The target, a bacterial MGMT family protein: MSKLEKKGPAADKGRVVGPGFNKRVYALVQKIPRGSVATYGDIAAALGEAKVARHVGWALAALQKAADNELYNGESVPWHRVVNARGTISVGGNPLRPPEQALRLREEGVEVSAQNKLQLDKYRLRNIST

The starting nanobody: QVQLQESGGGLVQPGGSLRLSCAASGSLSDIIYHGWYRQAPGKQREPVAISARSGKTHYAEPVKGRFTISRDNAQNKVYLQMNSLKPEDTAVYYCWLLPAGATERSWGQGTQVTVSS

Here is the predicted structure of the unmutated complex.
């Protein structure tokens, strides 16, 4: 239905983060091609509100608990292609998630250092939109 | 490409133990990571344990303190020792490894573990 109108998101914070927010994150992340990355801020900005990068992270973390037959789960959504603004794999509550992310990125030809860092300028998708 | 063959699964009572083995066709000294995943019915595959070349290990929170990942380079095998098993540990368990220079992990076919009274 709605394209993200420029006049709406800043004034209507609830429209960005509300019902369907996670699904919008997942659909957008699915557009990141193999071998490219985006930052949490890139995804948040594309949704109309750069300040919700933390909510993007929470949406991607929620994939860990999805059922295998859900439309959006950890296999159908390439969550591993989203990194922080420093080009580093974020550490969360699950200690297996960072090494899994690095493995998946390396499998796609993305160079990831032993410190879980990659060169954003080399791999960052220039333009991501709904 | 390294080929993997899993064994050691089966039916066990709650509180019991199992040791899963995974035989590798190639030398384990060339492996930069190895690990175990599991998949319970209706759930996604989830990582259980990973071990890096350095020897550093990580475990999923539900299994921490109960499961131990290890390897035996002389026998070209990796293991998952599973103690204090619970019904929620019921799943197909898959071993995997990543050889040096490889772009993709090699995966085993899986072995069923059933924890039931």
């Amino acid at each position: 239905m709605s394209k993200l109108e420029k006049k709406g998101p800043a004034a209507d914070k609830g429209r960005v983060v509300g019902p369907g927010f996670n699904k919008r994150v997942y659909a957008l992340v699915q557009k990141i091609p193999r071998g490219s990355v985006a930052t949490y801020g890139d995804i948040a900005a594309a949704l109309g509100e750069a300040k919700v990068a933390r909510h993007v992270g929470w949406a991607l973390a929620a994939l860990q608990k999805a059922a295998d037959n859900e439309l959006y789960n950890g296999e159908s959504v390439p969550w591993h292609r989203v990194v922080n603004a420093r080009g580093t794999i974020s550490v969360g509550g699950n200690p297996l998630r960072p090494p899994e992310q690095a493995l998946r990125l390396r499998e796609e030809g993305v160079e990831v250092s032993a410190q879980n860092k990659l060169q954003l300028d080399k791999y960052r998708l220039r333009n991501i939109s709904t | 490409q390294v080929q993997l063959q899993e064994s050691g699964g089966g039916l066990v009572q709650p509180g019991g133990s199992l040791r899963l083995s995974c035989a590798a066709s190639g030398s384990l000294s060339d492996i930069i990571y190895h690990g175990w995943y599991r998949q319970a019915p209706g759930k996604q595959r989830e990582p259980v344990a990973i071990s890096a070349r350095s020897g550093k290990t990580h475990y999923a929170e539900p299994v921490k303190g109960r499961f131990t990942i290890s390897r035996d380079n002389a026998q070209n095998k990796v293991y998952l020792q599973m103690n204090s098993l619970k019904p929620e540990d019921t799943a197909v368990y898959y071993c995997w490894l990543l050889p040096a220079g490889a772009t993709e992990r090699s995966w085993g076919q899986g072995t069923q573990v059933t924890v039931s009274s």

The site is largely a helical stretch of the target, offering greasy Leu96, Pro99 and Leu103 alongside acidic Glu100 and Glu107. The binder's framework also reaches a second patch, from Leu63 to Glu75, where its Gly42 and Gln44 hydrogen-bond to target backbone. Residues are numbered sequentially along each chain, not by an antibody scheme. Every structure and outcome here is computed, and nothing has been measured. Each design makes swaps in the binder and is compared with the incumbent, the best so far.

We begin with tyrosine 33 to leucine in CDR1 and leucine 98 to phenylalanine in CDR3. The tyrosine rests against target Leu103, which the leucine only grazes. The calculation strongly disfavors the pair. It finds no reliable docking, so neither swap can be singled out.

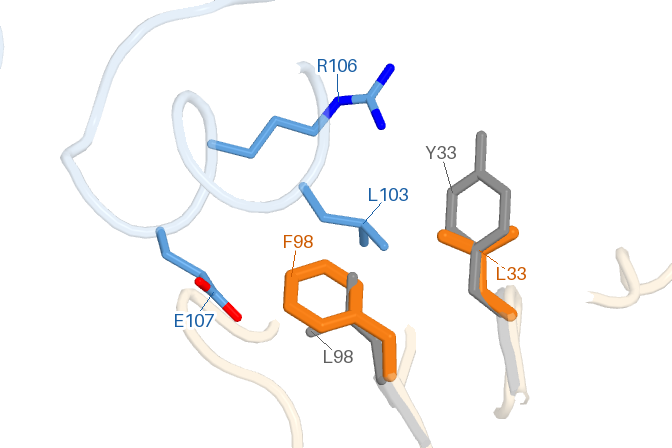
Tyr33 to Leu and Leu98 to Phe, overlaid on the incumbent's pose near target Leu103, with old side chains gray, new ones orange and target residues blue. Here and below, any dashes link polar atoms that lie close in one sampled model; the text counts only contacts that most of the models share.

Next come histidine 58 to isoleucine in CDR2, and threonine 103 to tyrosine and glutamate 104 to tryptophan in CDR3. The histidine brushes target Pro95 and Leu96, and the other two skim target Glu107 and nearby arginines. The predicted effect is sharply negative, with no trustworthy placement. Two new aromatic rings may be too much for this charged edge.

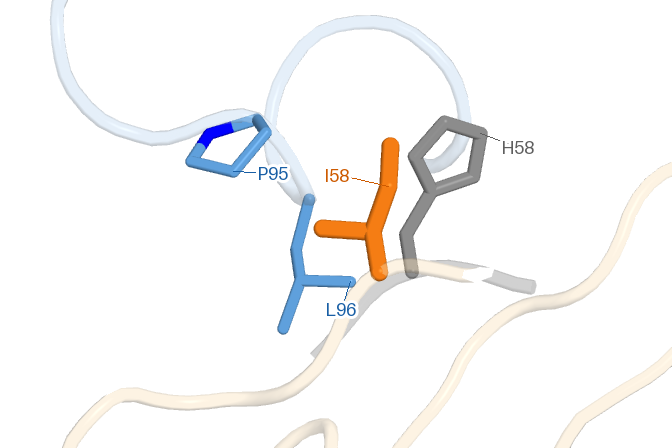
His58 to Ile beside target Pro95 and Leu96.

Another design changes histidine 58 to asparagine, tyrosine 59 to leucine and arginine 105 to glutamine. The first two lightly touch target Pro95 and Leu96, while Arg105, in CDR3, forms salt bridges with target Glu100 and Glu107 and lies against Leu103. It comes out far behind in the prediction, without a settled pose. Neutral glutamine cannot make salt bridges, a plausible cause.

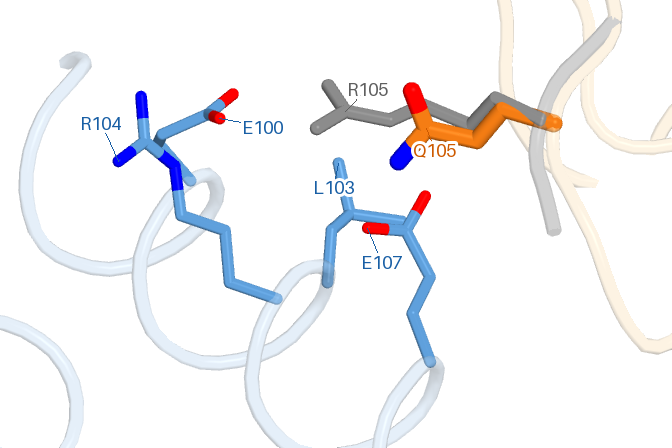
Arg105 to Gln, overlaid on the incumbent's pose by target Glu100, Leu103 and Glu107.

Tyrosine 59 to serine, glutamate 104 to tyrosine and arginine 105 to leucine alter two marginal contacts and the same salt bridges. The modelled interaction gets much weaker, and the docking is uncertain. Leucine could mimic arginine's greasy stem, but not its charged tip.

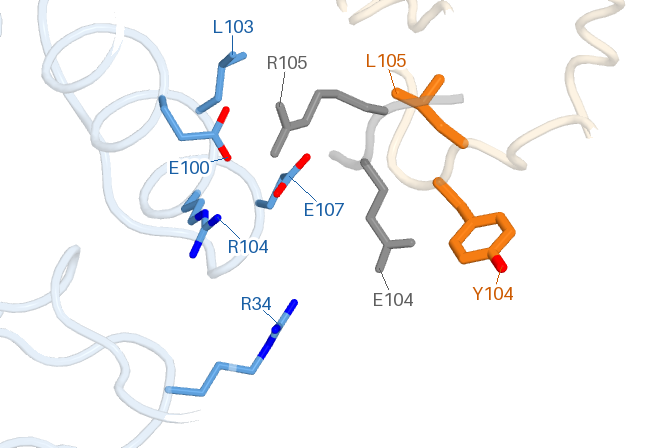
Arg105 to Leu and Glu104 to Tyr, overlaid on the incumbent's pose near target Arg34, Glu100 and Glu107.

Histidine 58 to valine, glutamate 104 to asparagine and arginine 105 to valine likewise replace two glancing residues and the partner of the target's glutamates. This is predicted to impair binding severely. No dependable complex emerges, and the missing positive charge is again a suspect.

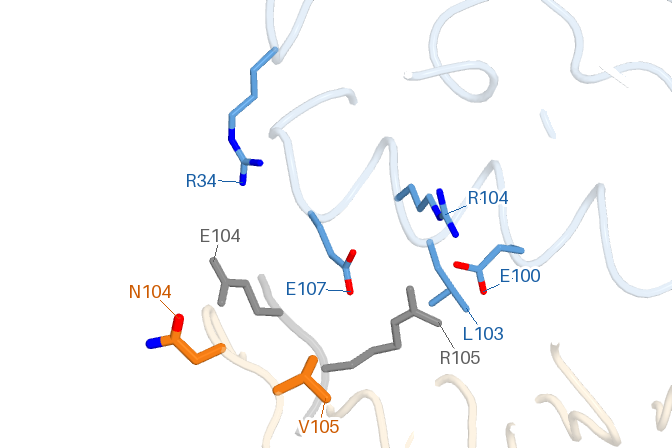
Arg105 to Val and Glu104 to Asn, overlaid on the incumbent's pose near target Arg34, Glu100 and Glu107.

Tyrosine 33 to glycine, leucine 98 to valine and arginine 105 to asparagine all involve residues touching target Leu103. The design is heavily disfavored and cannot be placed with confidence. Shrinking all three probably uncovers that leucine, besides sacrificing the salt bridges.

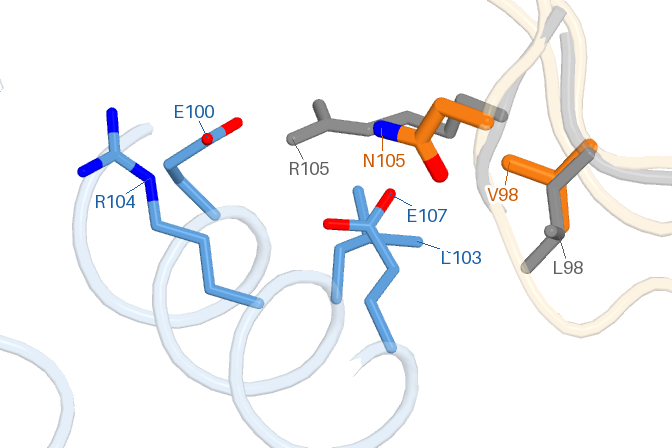
Arg105 to Asn and Leu98 to Val, overlaid on the incumbent's pose around target Glu100 and Leu103.

Within CDR2, we have threonine 57 to leucine and histidine 58 to proline. The threonine has no stable contact, and the histidine just reaches target Pro95 and Leu96. The predicted effect is positive, and both swaps enter the incumbent. Pro58 now nestles against those two residues, while Leu57 stays clear. A compact nonpolar ring seems to suit this patch, though the swaps are not tested apart.

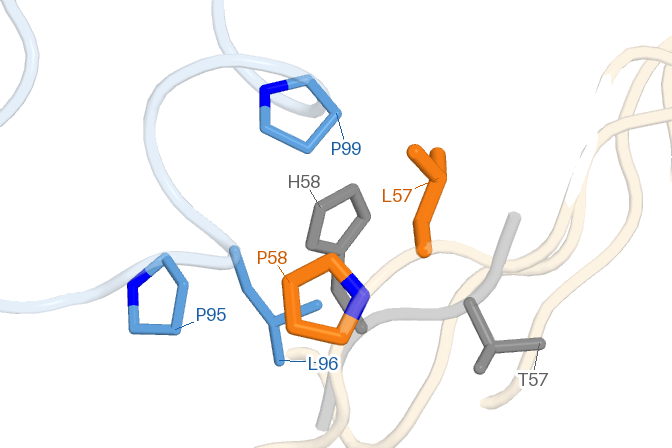
His58 to Pro and Thr57 to Leu, with target Pro95, Leu96 and Pro99.

Then come isoleucine 32 to leucine in CDR1, alanine 52 to leucine in CDR2, and glutamate 104 to arginine. Only the glutamate touches the target, faintly, at Glu107. The design comes out ahead in the prediction, so all three carry forward. Leu52 reaches target Pro99, Leu32 makes no lasting contact, and the binder's new Arg104 sits near the like-charged target Arg34. The added hydrophobic contact is the likeliest source of the gain.

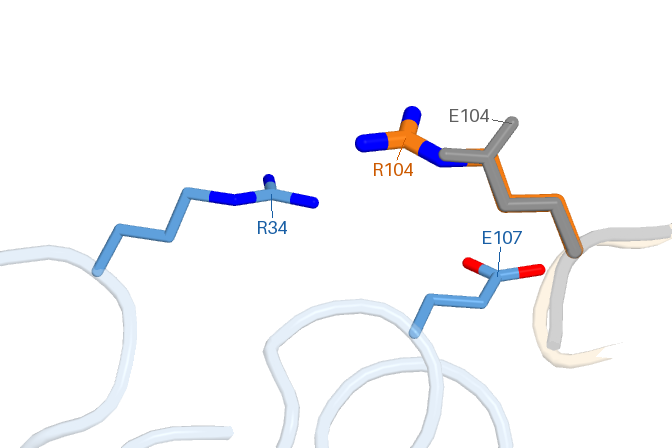
Glu104 to Arg near target Arg34 and Glu107.

Isoleucine 50 to histidine changes a CDR2 residue lying across target Leu96 and Pro99. With it go tyrosine 59 to serine, at that patch's rim, and arginine 104 to phenylalanine, near target Arg34. The modelled interaction weakens greatly, leaving no credible pose. Polar histidine may be a poor match for so greasy a surface.

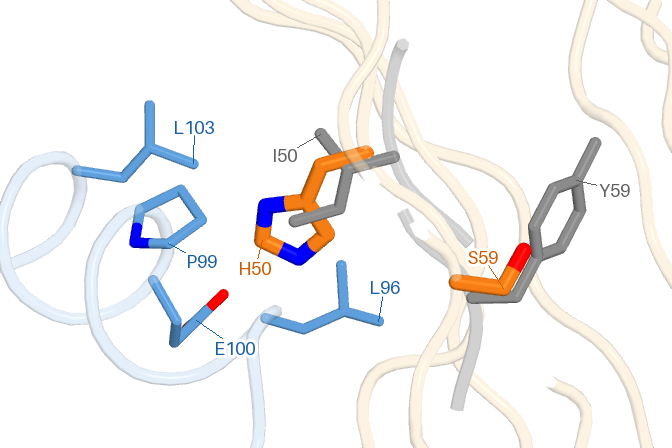
Ile50 to His and Tyr59 to Ser, with target Leu96, Pro99, Glu100 and Leu103.

Tyrosine 33 to glutamate arrives with serine 54 to aspartate in CDR2 and alanine 102 to serine in CDR3. By now the tyrosine only skims target Leu103 and Arg106, and the others have no regular contact. The calculation favors this set, which becomes the incumbent. Glu33 still grazes Leu103, and the binder's Arg53 now lies near target Arg106. These contacts do not explain the gain, though extra negative charge might ease repulsion between the arginines.

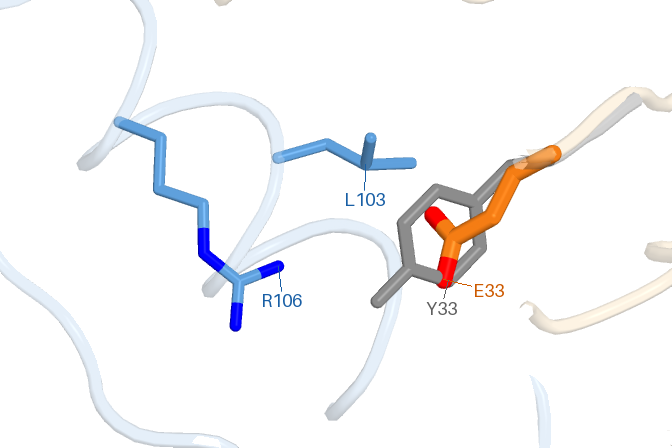
Tyr33 to Glu beside target Leu103 and Arg106.

Leucine 52 to isoleucine, arginine 53 to proline and arginine 105 to valine alter, respectively, the contact with target Pro99, the approach to Arg106 and the salt bridge to Glu100. Predicted binding suffers badly. Ile52 keeps Pro99 and Val105 keeps Leu103, but Pro53 is out of contact and the salt bridge is gone. The binder shifts, and its Gly42 and Gln44 lose backbone hydrogen bonds, suggesting that Arg105 helps hold the whole pose.

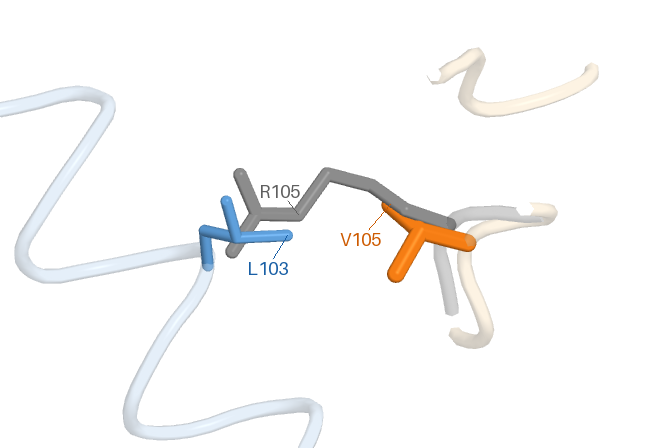
Arg105 to Val by target Leu103, with the old binder overlaid on the new pose.

Tyrosine 59 to tryptophan is paired with tryptophan 96 to phenylalanine in CDR3. The tyrosine brushes target Pro95 and Leu96, and the tryptophan presses on Leu103. The predicted effect is strongly negative. Trp59 merely grazes Leu96, Phe96 falls out of contact, and the binder's Gln44 loses its bond to target Gln64. The smaller ring probably cannot reach Leu103, although Trp59 may share the blame.

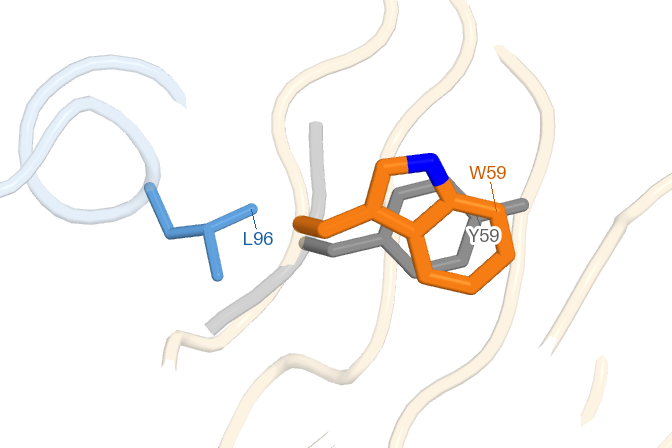
Tyr59 to Trp beside target Leu96.

With leucine 52 to phenylalanine and threonine 103 to asparagine, the residues at stake sit on target Pro99 and at the fringe of Arg106 and Glu107. The design comes out behind in the prediction. Phe52 retains Pro99 and Asn103 settles against Arg106, but the binder's Pro58 loses its hold on target Pro95. The larger ring may nudge CDR2 out of place.

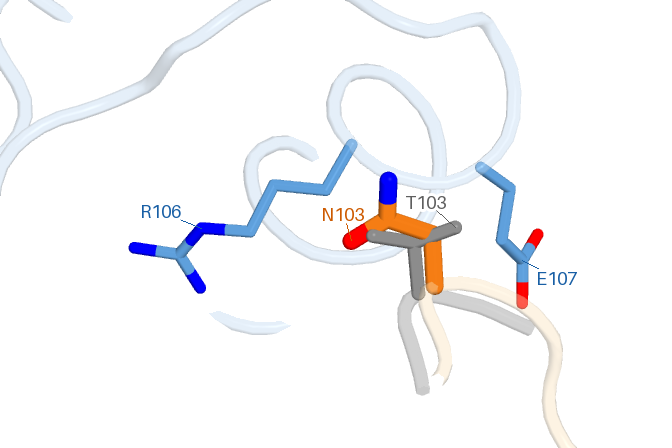
Thr103 to Asn near target Arg106 and Glu107.

Threonine 103 to valine, arginine 104 to alanine and arginine 105 to leucine replace two light contacts with target Glu107 and the salt bridge to Glu100. The calculation disfavors this by a wide margin. None of the new residues holds a contact, the binder moves, and Gly42 and Gln44 again lose backbone bonds. The all-nonpolar stretch apparently offers this charged surface little.

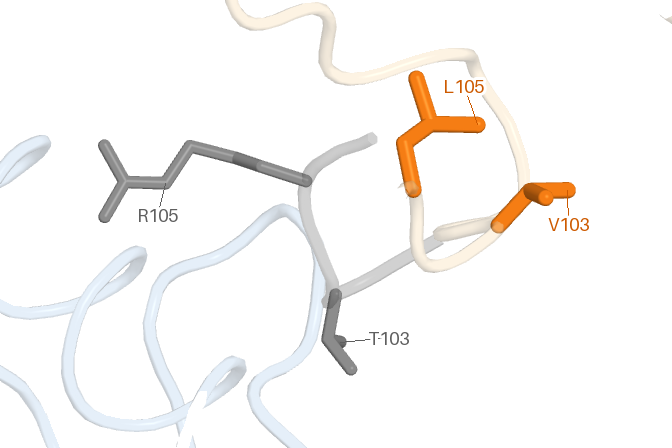
Arg105 to Leu and Thr103 to Val, with the old binder overlaid on the new pose and no target residue near enough to draw.

Tyrosine 59 to leucine, leucine 98 to asparagine and arginine 104 to valine change residues that skim target Pro95 and Leu96, Leu103, and Glu107, respectively. The predicted effect is about neutral, and the incumbent stays. Each replacement keeps the same light touch, so these positions appear to bear little load.

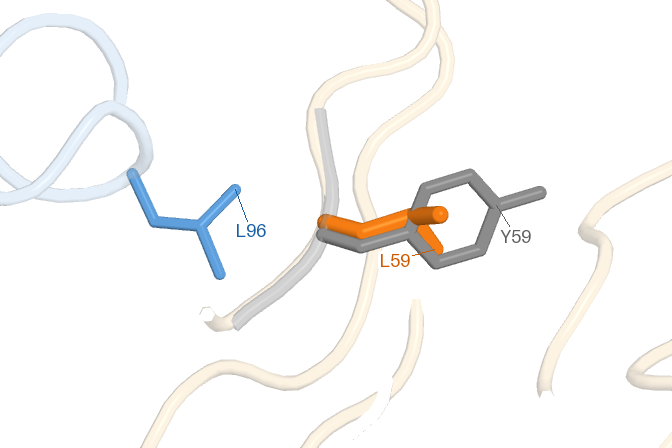
Tyr59 to Leu beside target Leu96.

Tyrosine 59 to lysine, at the edge of target Pro95 and Leu96, accompanies arginine 105 to tyrosine, opposite Glu100 and Leu103. The modelled interaction gets far weaker, with no convincing docking. An aromatic ring seems no substitute for arginine's charge, though the lysine could also hurt.

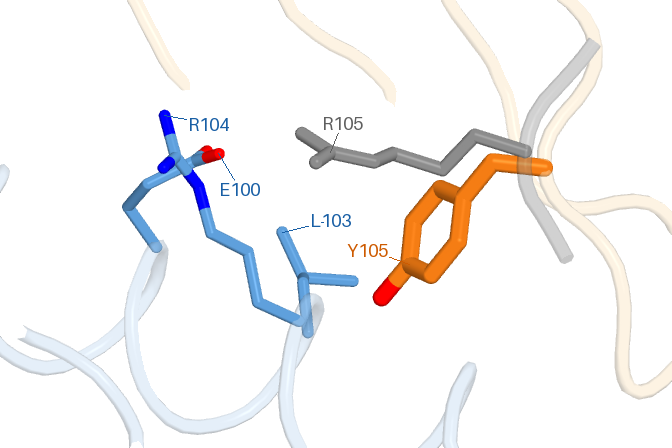
Arg105 to Tyr, overlaid on the incumbent's pose by target Glu100, Leu103 and Arg104.

Glutamate 33 to tryptophan and tyrosine 59 to tryptophan enlarge residues that graze target Leu103 and the Pro95–Leu96 patch. They are predicted to impair binding greatly. Trp33 does lie against Leu103 and Arg106, but Trp59 only brushes Pro95, and the binder's Ile50 slips off target Leu96. The bulk may displace a more valuable contact.

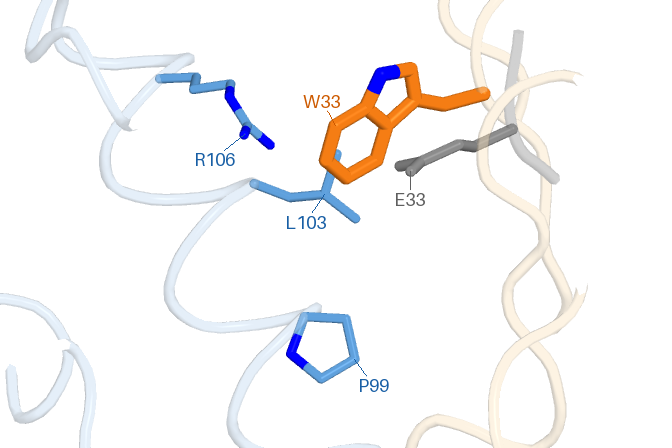
Glu33 to Trp with target Pro99, Leu103 and Arg106.

Serine 29 to glycine in CDR1, glutamate 33 to aspartate and proline 58 to leucine involve one residue off the interface, one grazing target Leu103 and one seated on Pro95 and Leu96. The prediction is essentially unchanged, so the swaps are not kept. Asp33 behaves like glutamate, and Leu58 holds Leu96 but gives up Pro95. Leucine's nonpolar surface seems an adequate stand-in.

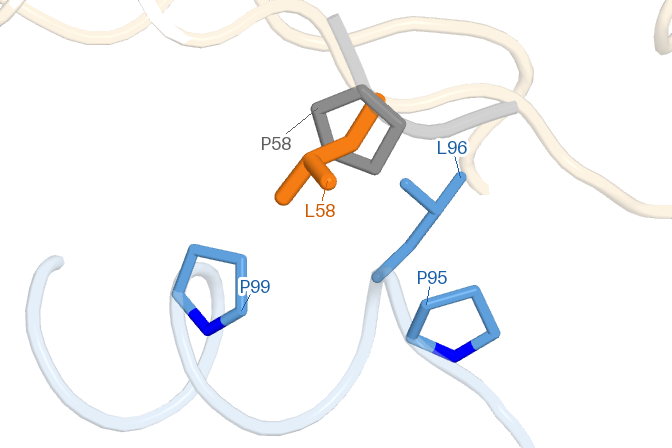
Pro58 to Leu with target Pro95, Leu96 and Pro99.

The best design overall carries Leu32, Glu33, Leu52, Asp54, Leu57, Pro58, Ser102 and Arg104. It comes out far ahead of the start in the prediction, with a confidently modelled interface: QVQLQESGGGLVQPGGSLRLSCAASGSLSDILEHGWYRQAPGKQREPVAISLRDGKLPYAEPVKGRFTISRDNAQNKVYLQMNSLKPEDTAVYYCWLLPAGSTRRSWGQGTQVTVSS

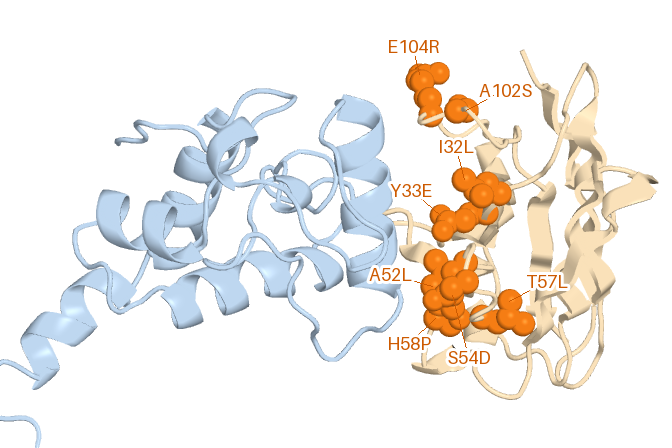
The final complex, target pale blue and binder pale orange, with side chains that differ from the start as orange spheres.

For this target, the predictions favor moderately sized nonpolar side chains over its Pro95, Leu96 and Pro99: the binder's Pro47, Ile50, Leu52, and proline or leucine at 58. They favor Trp96 against target Leu103, and Arg105 paired with target Glu100, which also hydrogen-bonds to the binder's Tyr37. Every design lacking Arg105 falls far behind, though each carries other swaps too. Binder Gly42 and Gln44 grip the second patch through its backbone and look worth preserving.

At the binder's rim, either acidic residue appears acceptable at 33, and 59, 98 and 104 tolerate some change. The calculations argue against losing the charge at 105, putting histidine at 50, shrinking Trp96, or adding aromatic bulk at 33, 52 or 59. Since swaps always come in groups, these are inferences about individual positions.